Scientist: The target is a bacterial DUF3303 domain-containing protein, possibly just one domain of it: MKHMIEWAFSSDTYERGMKQFLETGGPDPEGVKTIGRWHAPGSKYGFHLVEADPVDVTKLTAQWASLVDVTITPVIDDEEAKKGLSATF

The starting design is a 70-residue minibinder: DGLTPEERERKRREARAFRRRARRLVRQAMRIVRAMRENGDSSDAIREFVQAAMAVIRRMRREFRAIMAQ

In silico complex, binder last:
Amino acid sequence: MKHMIEWAFSSDTYERGMKQFLETGGPDPEGVKTIGRWHAPGSKYGFHLVEADPVDVTKLTAQWASLVDVTITPVIDDEEAKKGLSATF
Amino acid sequence: DGLTPEERERKRREARAFRRRARRLVRQAMRIVRAMRENGDSSDAIREFVQAAMAVIRRMRREFRAIMAQ
Repeated sequence: MKHMIEWAFSSDTYERGMKQFLETGGPDPEGVKTIGRWHAPGSKYGFHLVEADPVDVTKLTAQWASLVDVTITPVIDDEEAKKGLSATF
Repeated sequence: DGLTPEERERKRREARAFRRRARRLVRQAMRIVRAMRENGDSSDAIREFVQAAMAVIRRMRREFRAIMAQ
């Protein structure tokens, strides 16, 4: 299952969060595969697309939950959408 | 209470941030459960996910309580 993660630092966590990213590189926990990760210029917020089972996404949330506000939305790509829509139309 | 105005304001900000993040995690968990059901995932898989999601929130609450006790 693919998840689009929208992340944002608050003013009080920005410096700590940037240091954690620079020190660790934001590695994938076991069971999580990054498809893409994008930063707004300045890295105060961004987007992170992963492929993972939902339980494994919580490993990534656990790393970052005290530093960033996150929104996690399940998503499908065009091929997955076509399969679902073809069953209906 | 022994806190300066600045310390009290900082603790208020931490409390708001914790509540906001926790509410977001709950809403996200519910959205993911809905997607798991539509995907045909088993009840056991859904239960395992919910337990893991709640564990993250419980960890955040413990960290928040520690900050408030400083």

What is the site like?

Colleague: It combines target helices, including Pro54, Val55, Thr58 and Ala62, with strand residues Met1, His3 and Asp69 through Pro74. The loop around Ser66 and a patch with Ser10, Asp12 and Arg16 complete it. Every structure and change in binding we discuss is a prediction rather than a measurement.

Scientist: What does Arg21→Leu do in the binder's first helix?

Colleague: It ranks worse, so the starting design remains the current lead. Neither can be placed reliably on the target, which leaves no contacts to explain the difference.

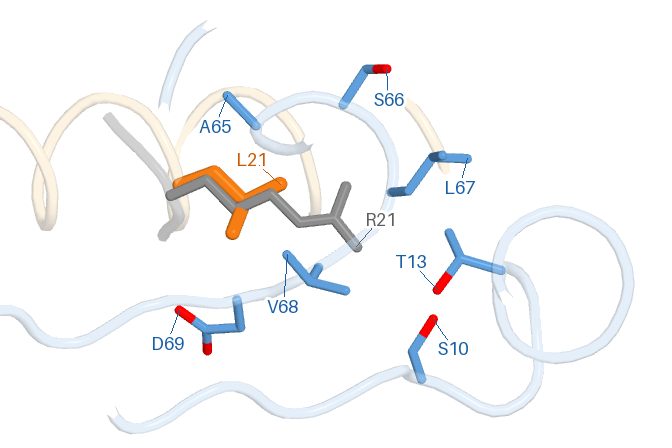
Arg21→Leu near target Ser10, Ser66 and Asp69, with the old side chain gray, the new one orange and target residues blue. The close-ups each come from a single predicted structure, whose polar contacts are dashed; the text goes by what most predictions agree on, which may be fewer bonds.

Scientist: And Met36→Phe, farther along that helix?

Colleague: That variant is a poorer predicted binder, and methionine stays. Its position on the target is also uncertain, so the cost of the aromatic ring goes unexplained.

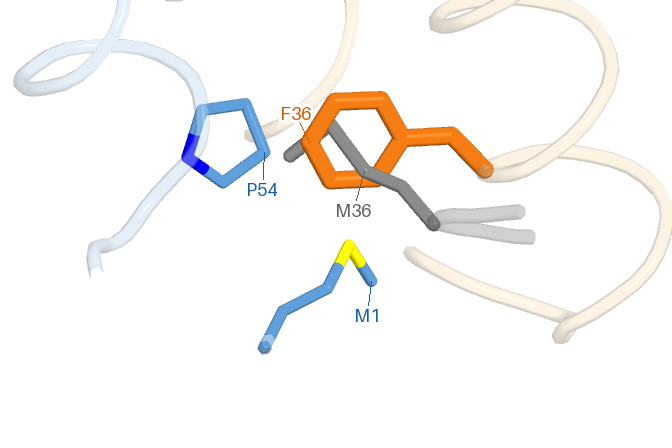
Met36→Phe beside target Met1 and Pro54.

Scientist: What about Ala35→Val next door?

Colleague: It ranks better and becomes the current lead. The binder now adopts a defined position, with Val35 grazing target Met1 and Pro74. Valine's extra methyl groups may suit that nonpolar patch, though such light contact is only a partial explanation.

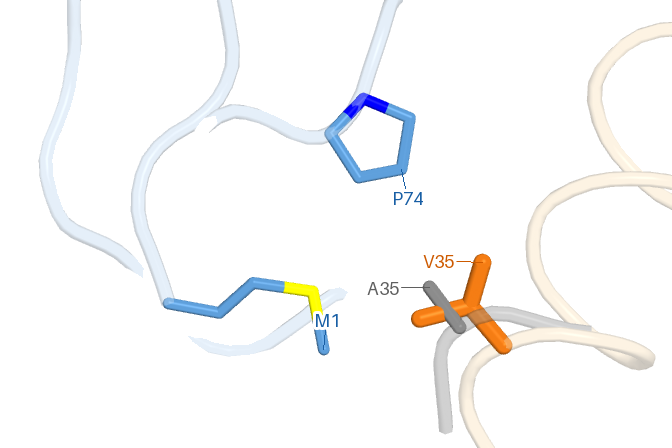
Ala35→Val beside target Met1 and Pro74.

Scientist: How does Asp41→Tyr fare in the binder's loop?

Colleague: It is predicted to boost binding and is carried forward. Aspartate has no lasting contact, whereas tyrosine rests against target Met1 and Pro54, and binder Val35 now settles onto Met1 too. An aromatic ring probably covers this hydrophobic surface better than a short, charged side chain can.

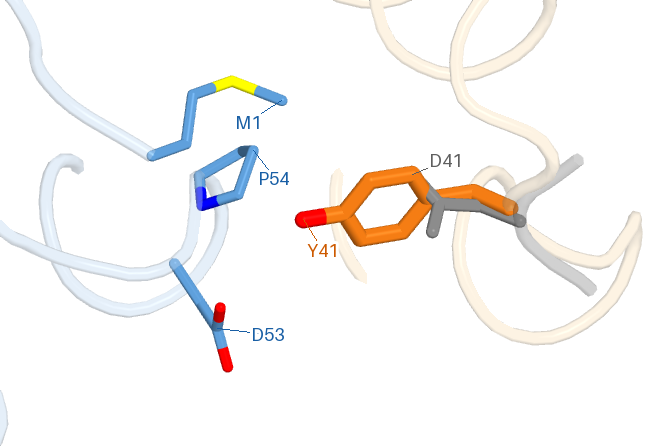
Asp41→Tyr with target Met1, Asp53 and Pro54.

Scientist: In the second helix, what happens with Ala52→Leu?

Colleague: The variant is far less likely to bind, by the model, so alanine stays. Ala52 sits against target Thr58, and with leucine the binder has no dependable placement. Leucine's branched shape may fit badly where the two helices meet.

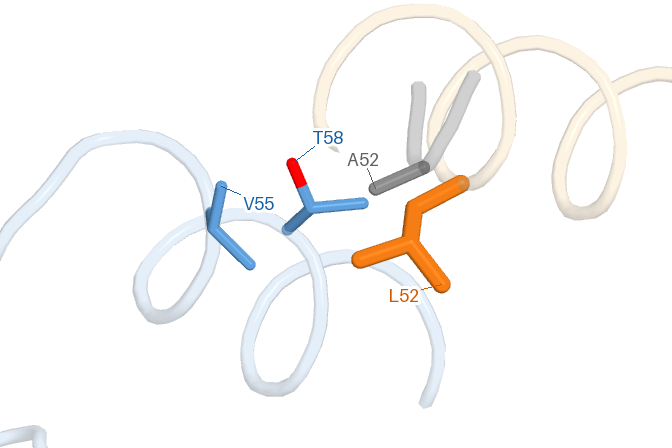
Ala52→Leu near target Val55 and Thr58.

Scientist: Take Arg31→Glu + Ile67→Trp, one in each helix.

Colleague: The pair ranks far worse and is dropped. In the current lead, Arg31 hydrogen-bonds to target Thr73 and the backbone of Ile72, while binder Ile67 only brushes target Arg16. The variant has no clear docking position. Glutamate cannot replace arginine as a hydrogen-bond donor, which is a plausible cause, but the bulky tryptophan could also contribute.

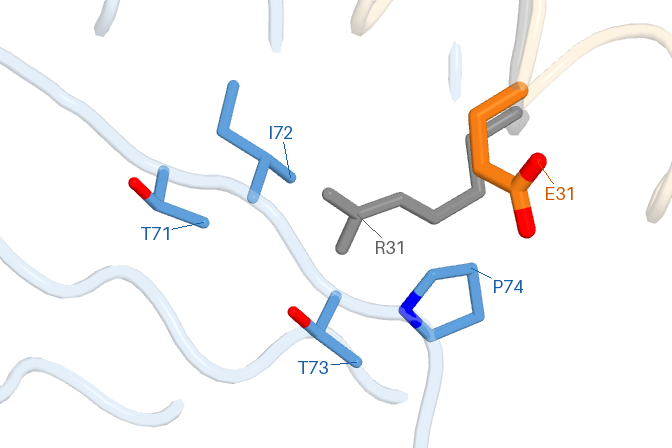
Arg31→Glu alongside target Thr71 through Pro74.

Scientist: What comes of Arg21→Ile + Gln28→Ser + Ala52→His, spanning both helices?

Colleague: This is expected to be a weaker binder, and the current lead stands. Arg21 hydrogen-bonds to target Ser10 and the Ser66 backbone and forms a salt bridge with Asp69; isoleucine merely leans on Asp69. Binder Ser28 keeps glutamine's bond to the target's Ile72 backbone but loses the one to Val70. Binder His52 lies against target Val55 and Thr58, so a larger residue there need not prevent docking. Losing arginine's polar network may be the cost, though the mutations aren't separated.

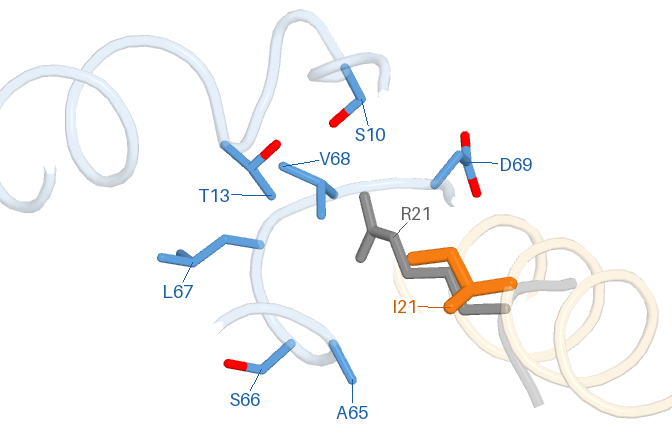
Arg21→Ile near target Ser10, Ser66 and Asp69.

Scientist: And Arg21→Glu alone?

Colleague: It is predicted to diminish binding sharply, so arginine is retained. No trustworthy arrangement of the complex remains. Glutamate would remove arginine's hydrogen-bond donors and put a negative charge near target Asp69. Together with the leucine and isoleucine variants, this suggests the position prefers a positive, hydrogen-bonding side chain.

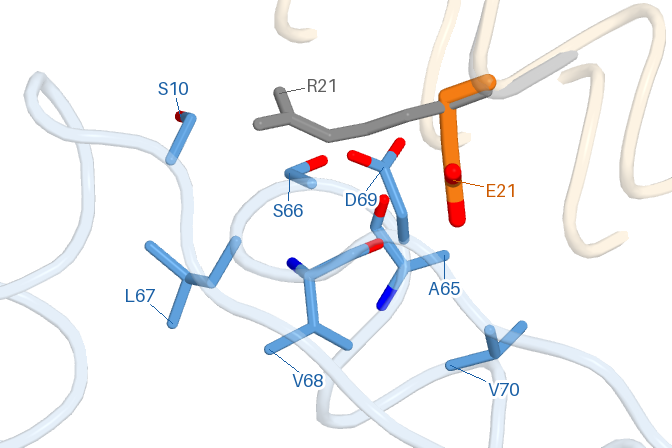
Arg21→Glu, overlaid on the earlier design's pose, near target Ser10, Ser66 and Asp69.

Scientist: What about Arg24→Lys + Gln28→Ser in the first helix?

Colleague: That ranks far better and becomes the current lead. Arg24 lies against target Asp69 and Val70 and hydrogen-bonds to Thr71, whereas lysine forms a salt bridge with Asp69. Serine gives up glutamine's contacts with target Val70 and Thr71, but keeps the Ile72 backbone bond and nestles against that residue. Binder Arg21, Leu25 and Arg31 also gain packing against target Asp69, Val70 and Pro74, respectively. The shorter side chains may let the helix sit more snugly along the strand, with the credit belonging to the pair.

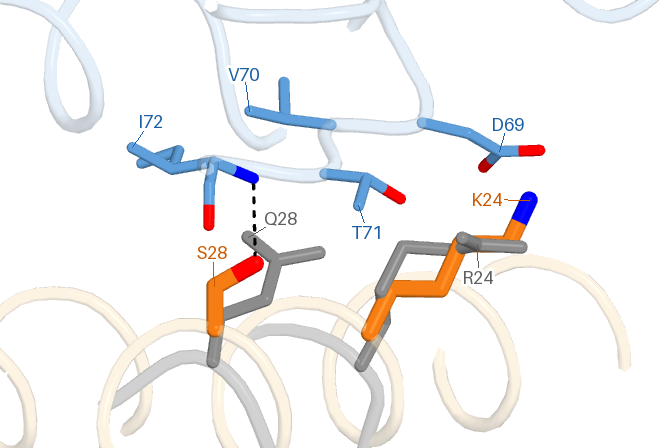
Arg24→Lys + Gln28→Ser along target Asp69 through Ile72.

Scientist: How does Arg59→Phe do in the second helix?

Colleague: It ranks about the same and isn't adopted. Arginine's hydrogen bond to the target's Ala62 backbone gives way to faint contact with Ala62 and Ser66. That bond appears dispensable.

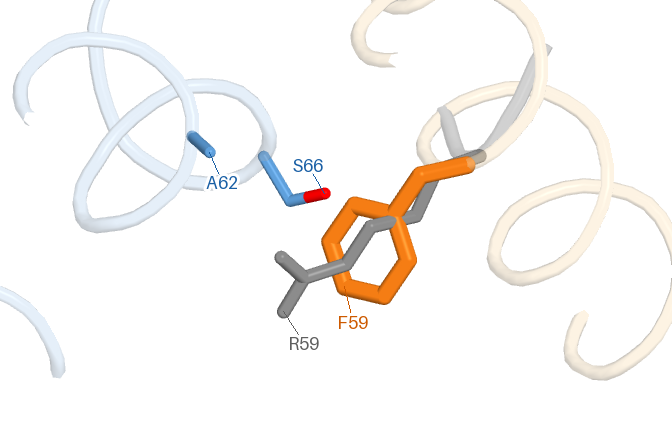
Arg59→Phe near target Ala62 and Ser66.

Scientist: Back in the first helix, what about Ser28→Trp?

Colleague: It makes a poorer predicted binder, so serine stays. Tryptophan presses on target Val57, Thr58 and Ile72, but lacks the bond to the Ile72 backbone. Binder Lys24 also loses its salt bridge, and Leu25 loses its packing against target Thr61 and Val70. The large ring may disturb the fit along the strand more than its added contact can repay.

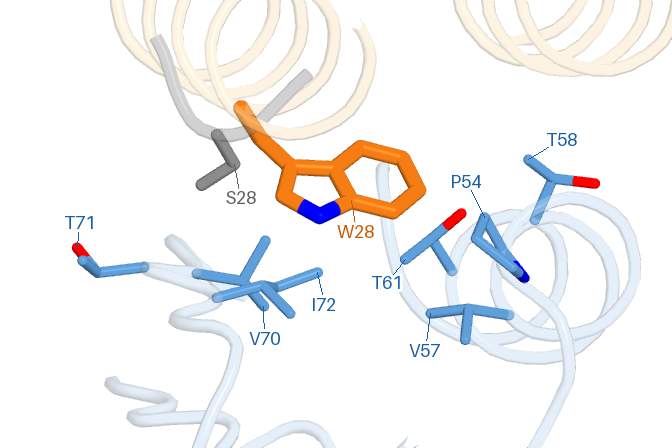
Ser28→Trp among target Val57, Thr58, Thr61, Val70 and Ile72.

Scientist: And Glu9→Ala + Ala22→Val + Glu38→Ala, all in that helix?

Colleague: Predicted binding is essentially unchanged, and the current lead stays. None of these positions touches the target consistently, before or after. Elsewhere, binder Arg21 and Lys24 lose their salt bridges to target Asp69, and Arg21 trades its bond to target Ser66 for packing. Those individual links may matter less than they appear to.

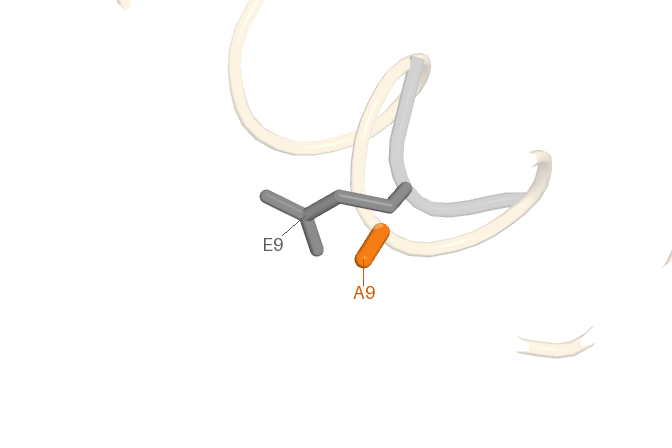
Glu9→Ala, with no target residue close enough to draw.

Scientist: What of Arg13→Lys in the first helix, together with Glu48→Tyr + Phe49→Tyr in the second?

Colleague: The variant ranks roughly level and is set aside. Neither residue at binder position 13 holds a contact here. Tyr48 rests on target Val55 as glutamate does, and Tyr49 keeps phenylalanine's contacts with target Pro54 and Thr58 while adding Val55. Binder Tyr41 gains a hydrogen bond to target Asp53, yet the additions bring no clear benefit.

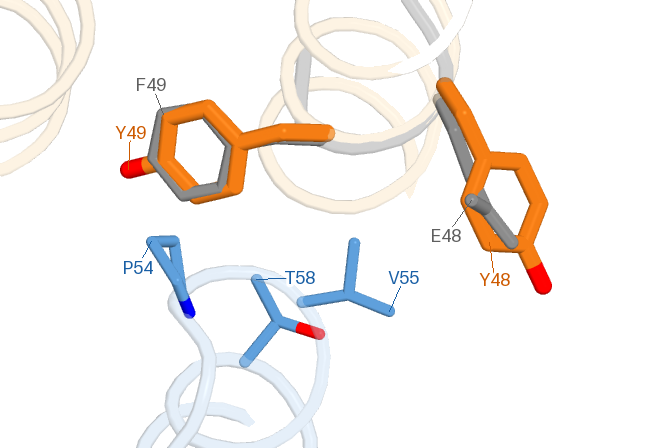
Glu48→Tyr + Phe49→Tyr beside target Pro54, Val55 and Thr58.

Scientist: How about Leu25→Gln + Asn39→Ser + Arg59→Lys, across both helices?

Colleague: By the model it is about as likely to bind, so the current lead holds. Leucine's packing against target Thr61 and Val70 fades to a light touch with glutamine. Binder position 39 has no stable contact either way, and Lys59 preserves the bond to the target's Ala62 backbone. Binder Lys24 loses its salt bridge, but Arg21 and Val56 gain packing against target Ser66 and Thr58, so gains may offset losses.

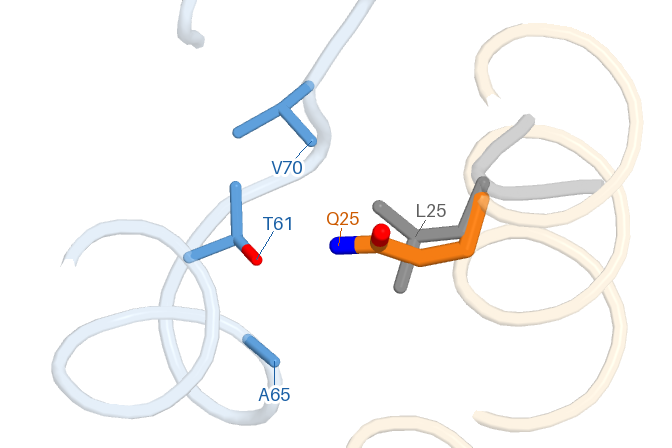
Leu25→Gln near target Thr61, Ala65 and Val70.

Scientist: What does Ala53→Val + Arg59→Lys + Glu63→Asp do in the second helix?

Colleague: It is expected to be a stronger binder and takes over as the current lead. Val53, like alanine, only skims target Thr58, and Lys59 keeps the bond to the target's Ala62 backbone. Asp63 retains glutamate's hydrogen bond to target Ser66 and adds packing there. Binder Arg21 and Val56 gain packing against target Ser66 and Thr58, while Leu25 loses it with target Val70. A closer fit around Ser66 may help, but similar gains appear in the previous variant, and no single mutation can take the credit.

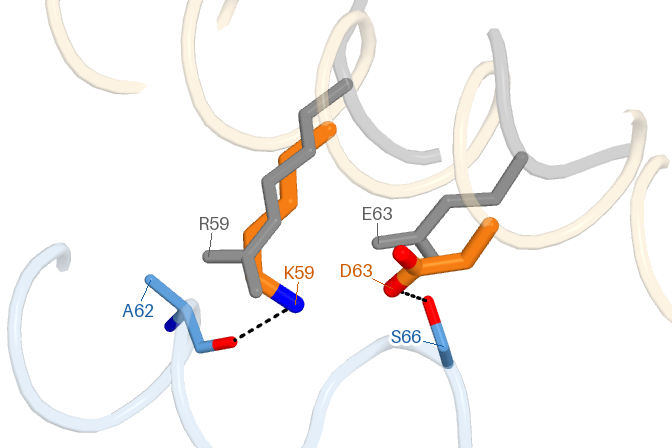
Arg59→Lys + Glu63→Asp beside target Ala62 and Ser66.

Scientist: And Arg21→Tyr + Arg31→Pro + Val35→Met in the first helix?

Colleague: That is a far poorer predicted binder and is discarded. Tyr21 still lies against target Ser66, Val68 and Asp69, but without arginine's hydrogen bonds or salt bridge. Pro31 loses the bonds to target Ile72 and Thr73 and scarcely reaches Pro74. Met35 covers target Met1 and Pro74 as valine does. The lost arginines are the likelier causes, especially as proline tends to disrupt helices, though their shares are unknown.

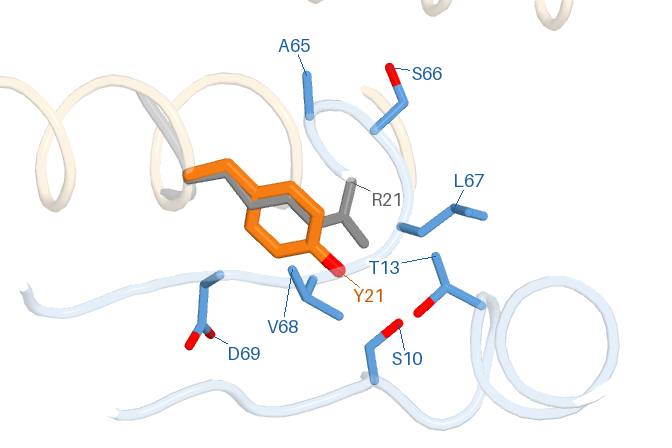
Arg21→Tyr near target Ser10, Ser66, Val68 and Asp69.

Scientist: What happens with Asn39→Arg, near the end of that helix?

Colleague: The ranking hardly moves, and asparagine stays. Arginine reaches target Met1, where asparagine has no regular partner, but binder Arg31 loses its hydrogen bond to target Thr73. The two effects may cancel.

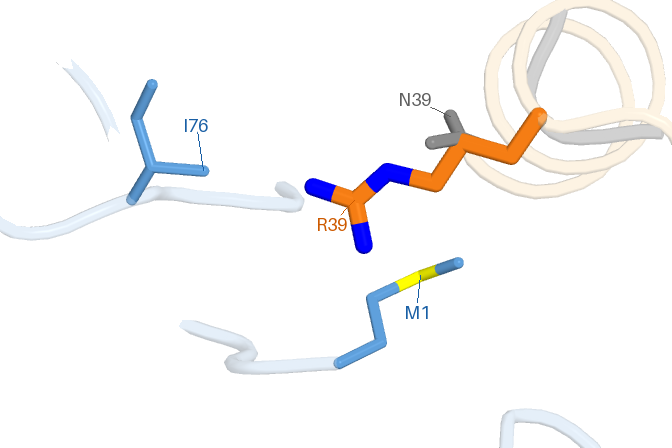
Asn39→Arg near target Met1 and Ile76.

Scientist: And Glu14→Gln + Asp44→Ala, one in each helix?

Colleague: They leave predicted binding much the same and aren't kept. Binder Glu14 forms a salt bridge with target Arg16 but also sits near the negative Asp12. Glutamine just brushes Asp12, so it probably sheds an attraction and a repulsion together. Binder position 44 makes no persistent contact either way. Arg21 and Lys24 again lose their salt bridges to target Asp69 without an evident net cost.

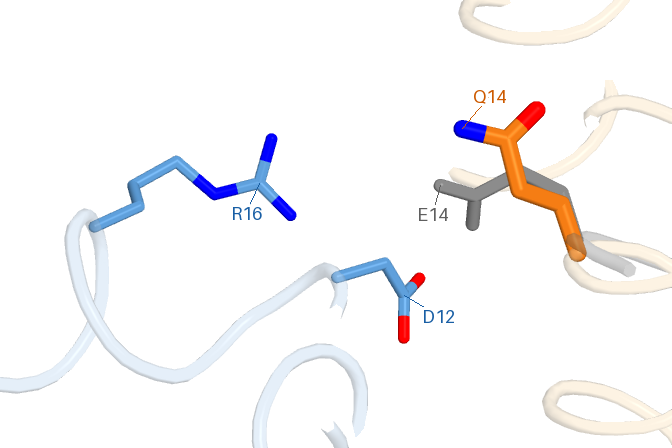
Glu14→Gln near target Asp12 and Arg16.

Scientist: Which design comes out best overall?

Colleague: The one carrying Arg24→Lys + Gln28→Ser + Ala35→Val + Asp41→Tyr + Ala53→Val + Arg59→Lys + Glu63→Asp. It ranks far better than the start, and its interface is predicted with confidence: DGLTPEERERKRREARAFRRRARKLVRSAMRIVRVMRENGYSSDAIREFVQAVMAVIRKMRRDFRAIMAQ

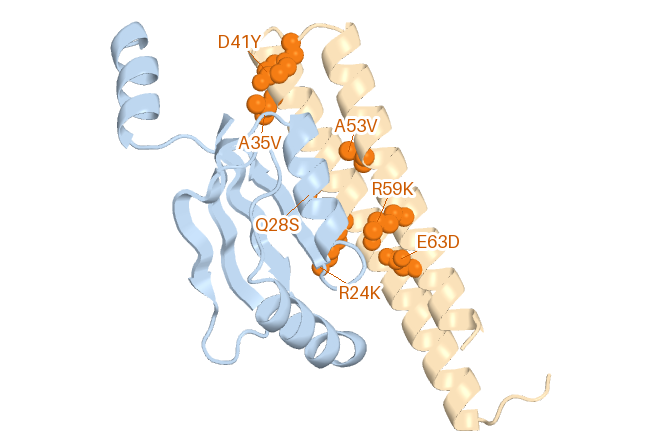
The final complex, with the target pale blue, the binder pale orange and side chains that differ from the start as orange spheres.

Scientist: So what does this target want from a binder?

Colleague: The predictions favor a first helix that offers polar partners to the target's Ser66 loop and the strand from Asp69 to Thr73. That means arginine at binder positions 21 and 31, with Lys24 and a small, hydrogen-bonding Ser28 between them. Positive charge near target Asp69 appears suitable, although individual salt bridges can disappear at little cost.

They also favor hydrophobic cover for target Met1, Pro54 and Pro74, supplied by binder Val35 and Tyr41 alongside Ile32 and Met36. On the second helix, Phe49, Ala52 and Val56 meet target Thr58, and Asp63 meets target Ser66, favored in combination with Val53 and Lys59.

The predictions argue against acidic or hydrophobic replacements for binder Arg21, tryptophan at 28, leucine at 52 and, in the starting design, phenylalanine at 36. Glutamate and proline at 31 are suspect too, though they appear only in combinations. Extra contact alone often brings no predicted gain, so the safer choice is a side chain that fits while preserving the hydrogen bonds to the target's Ile72 backbone.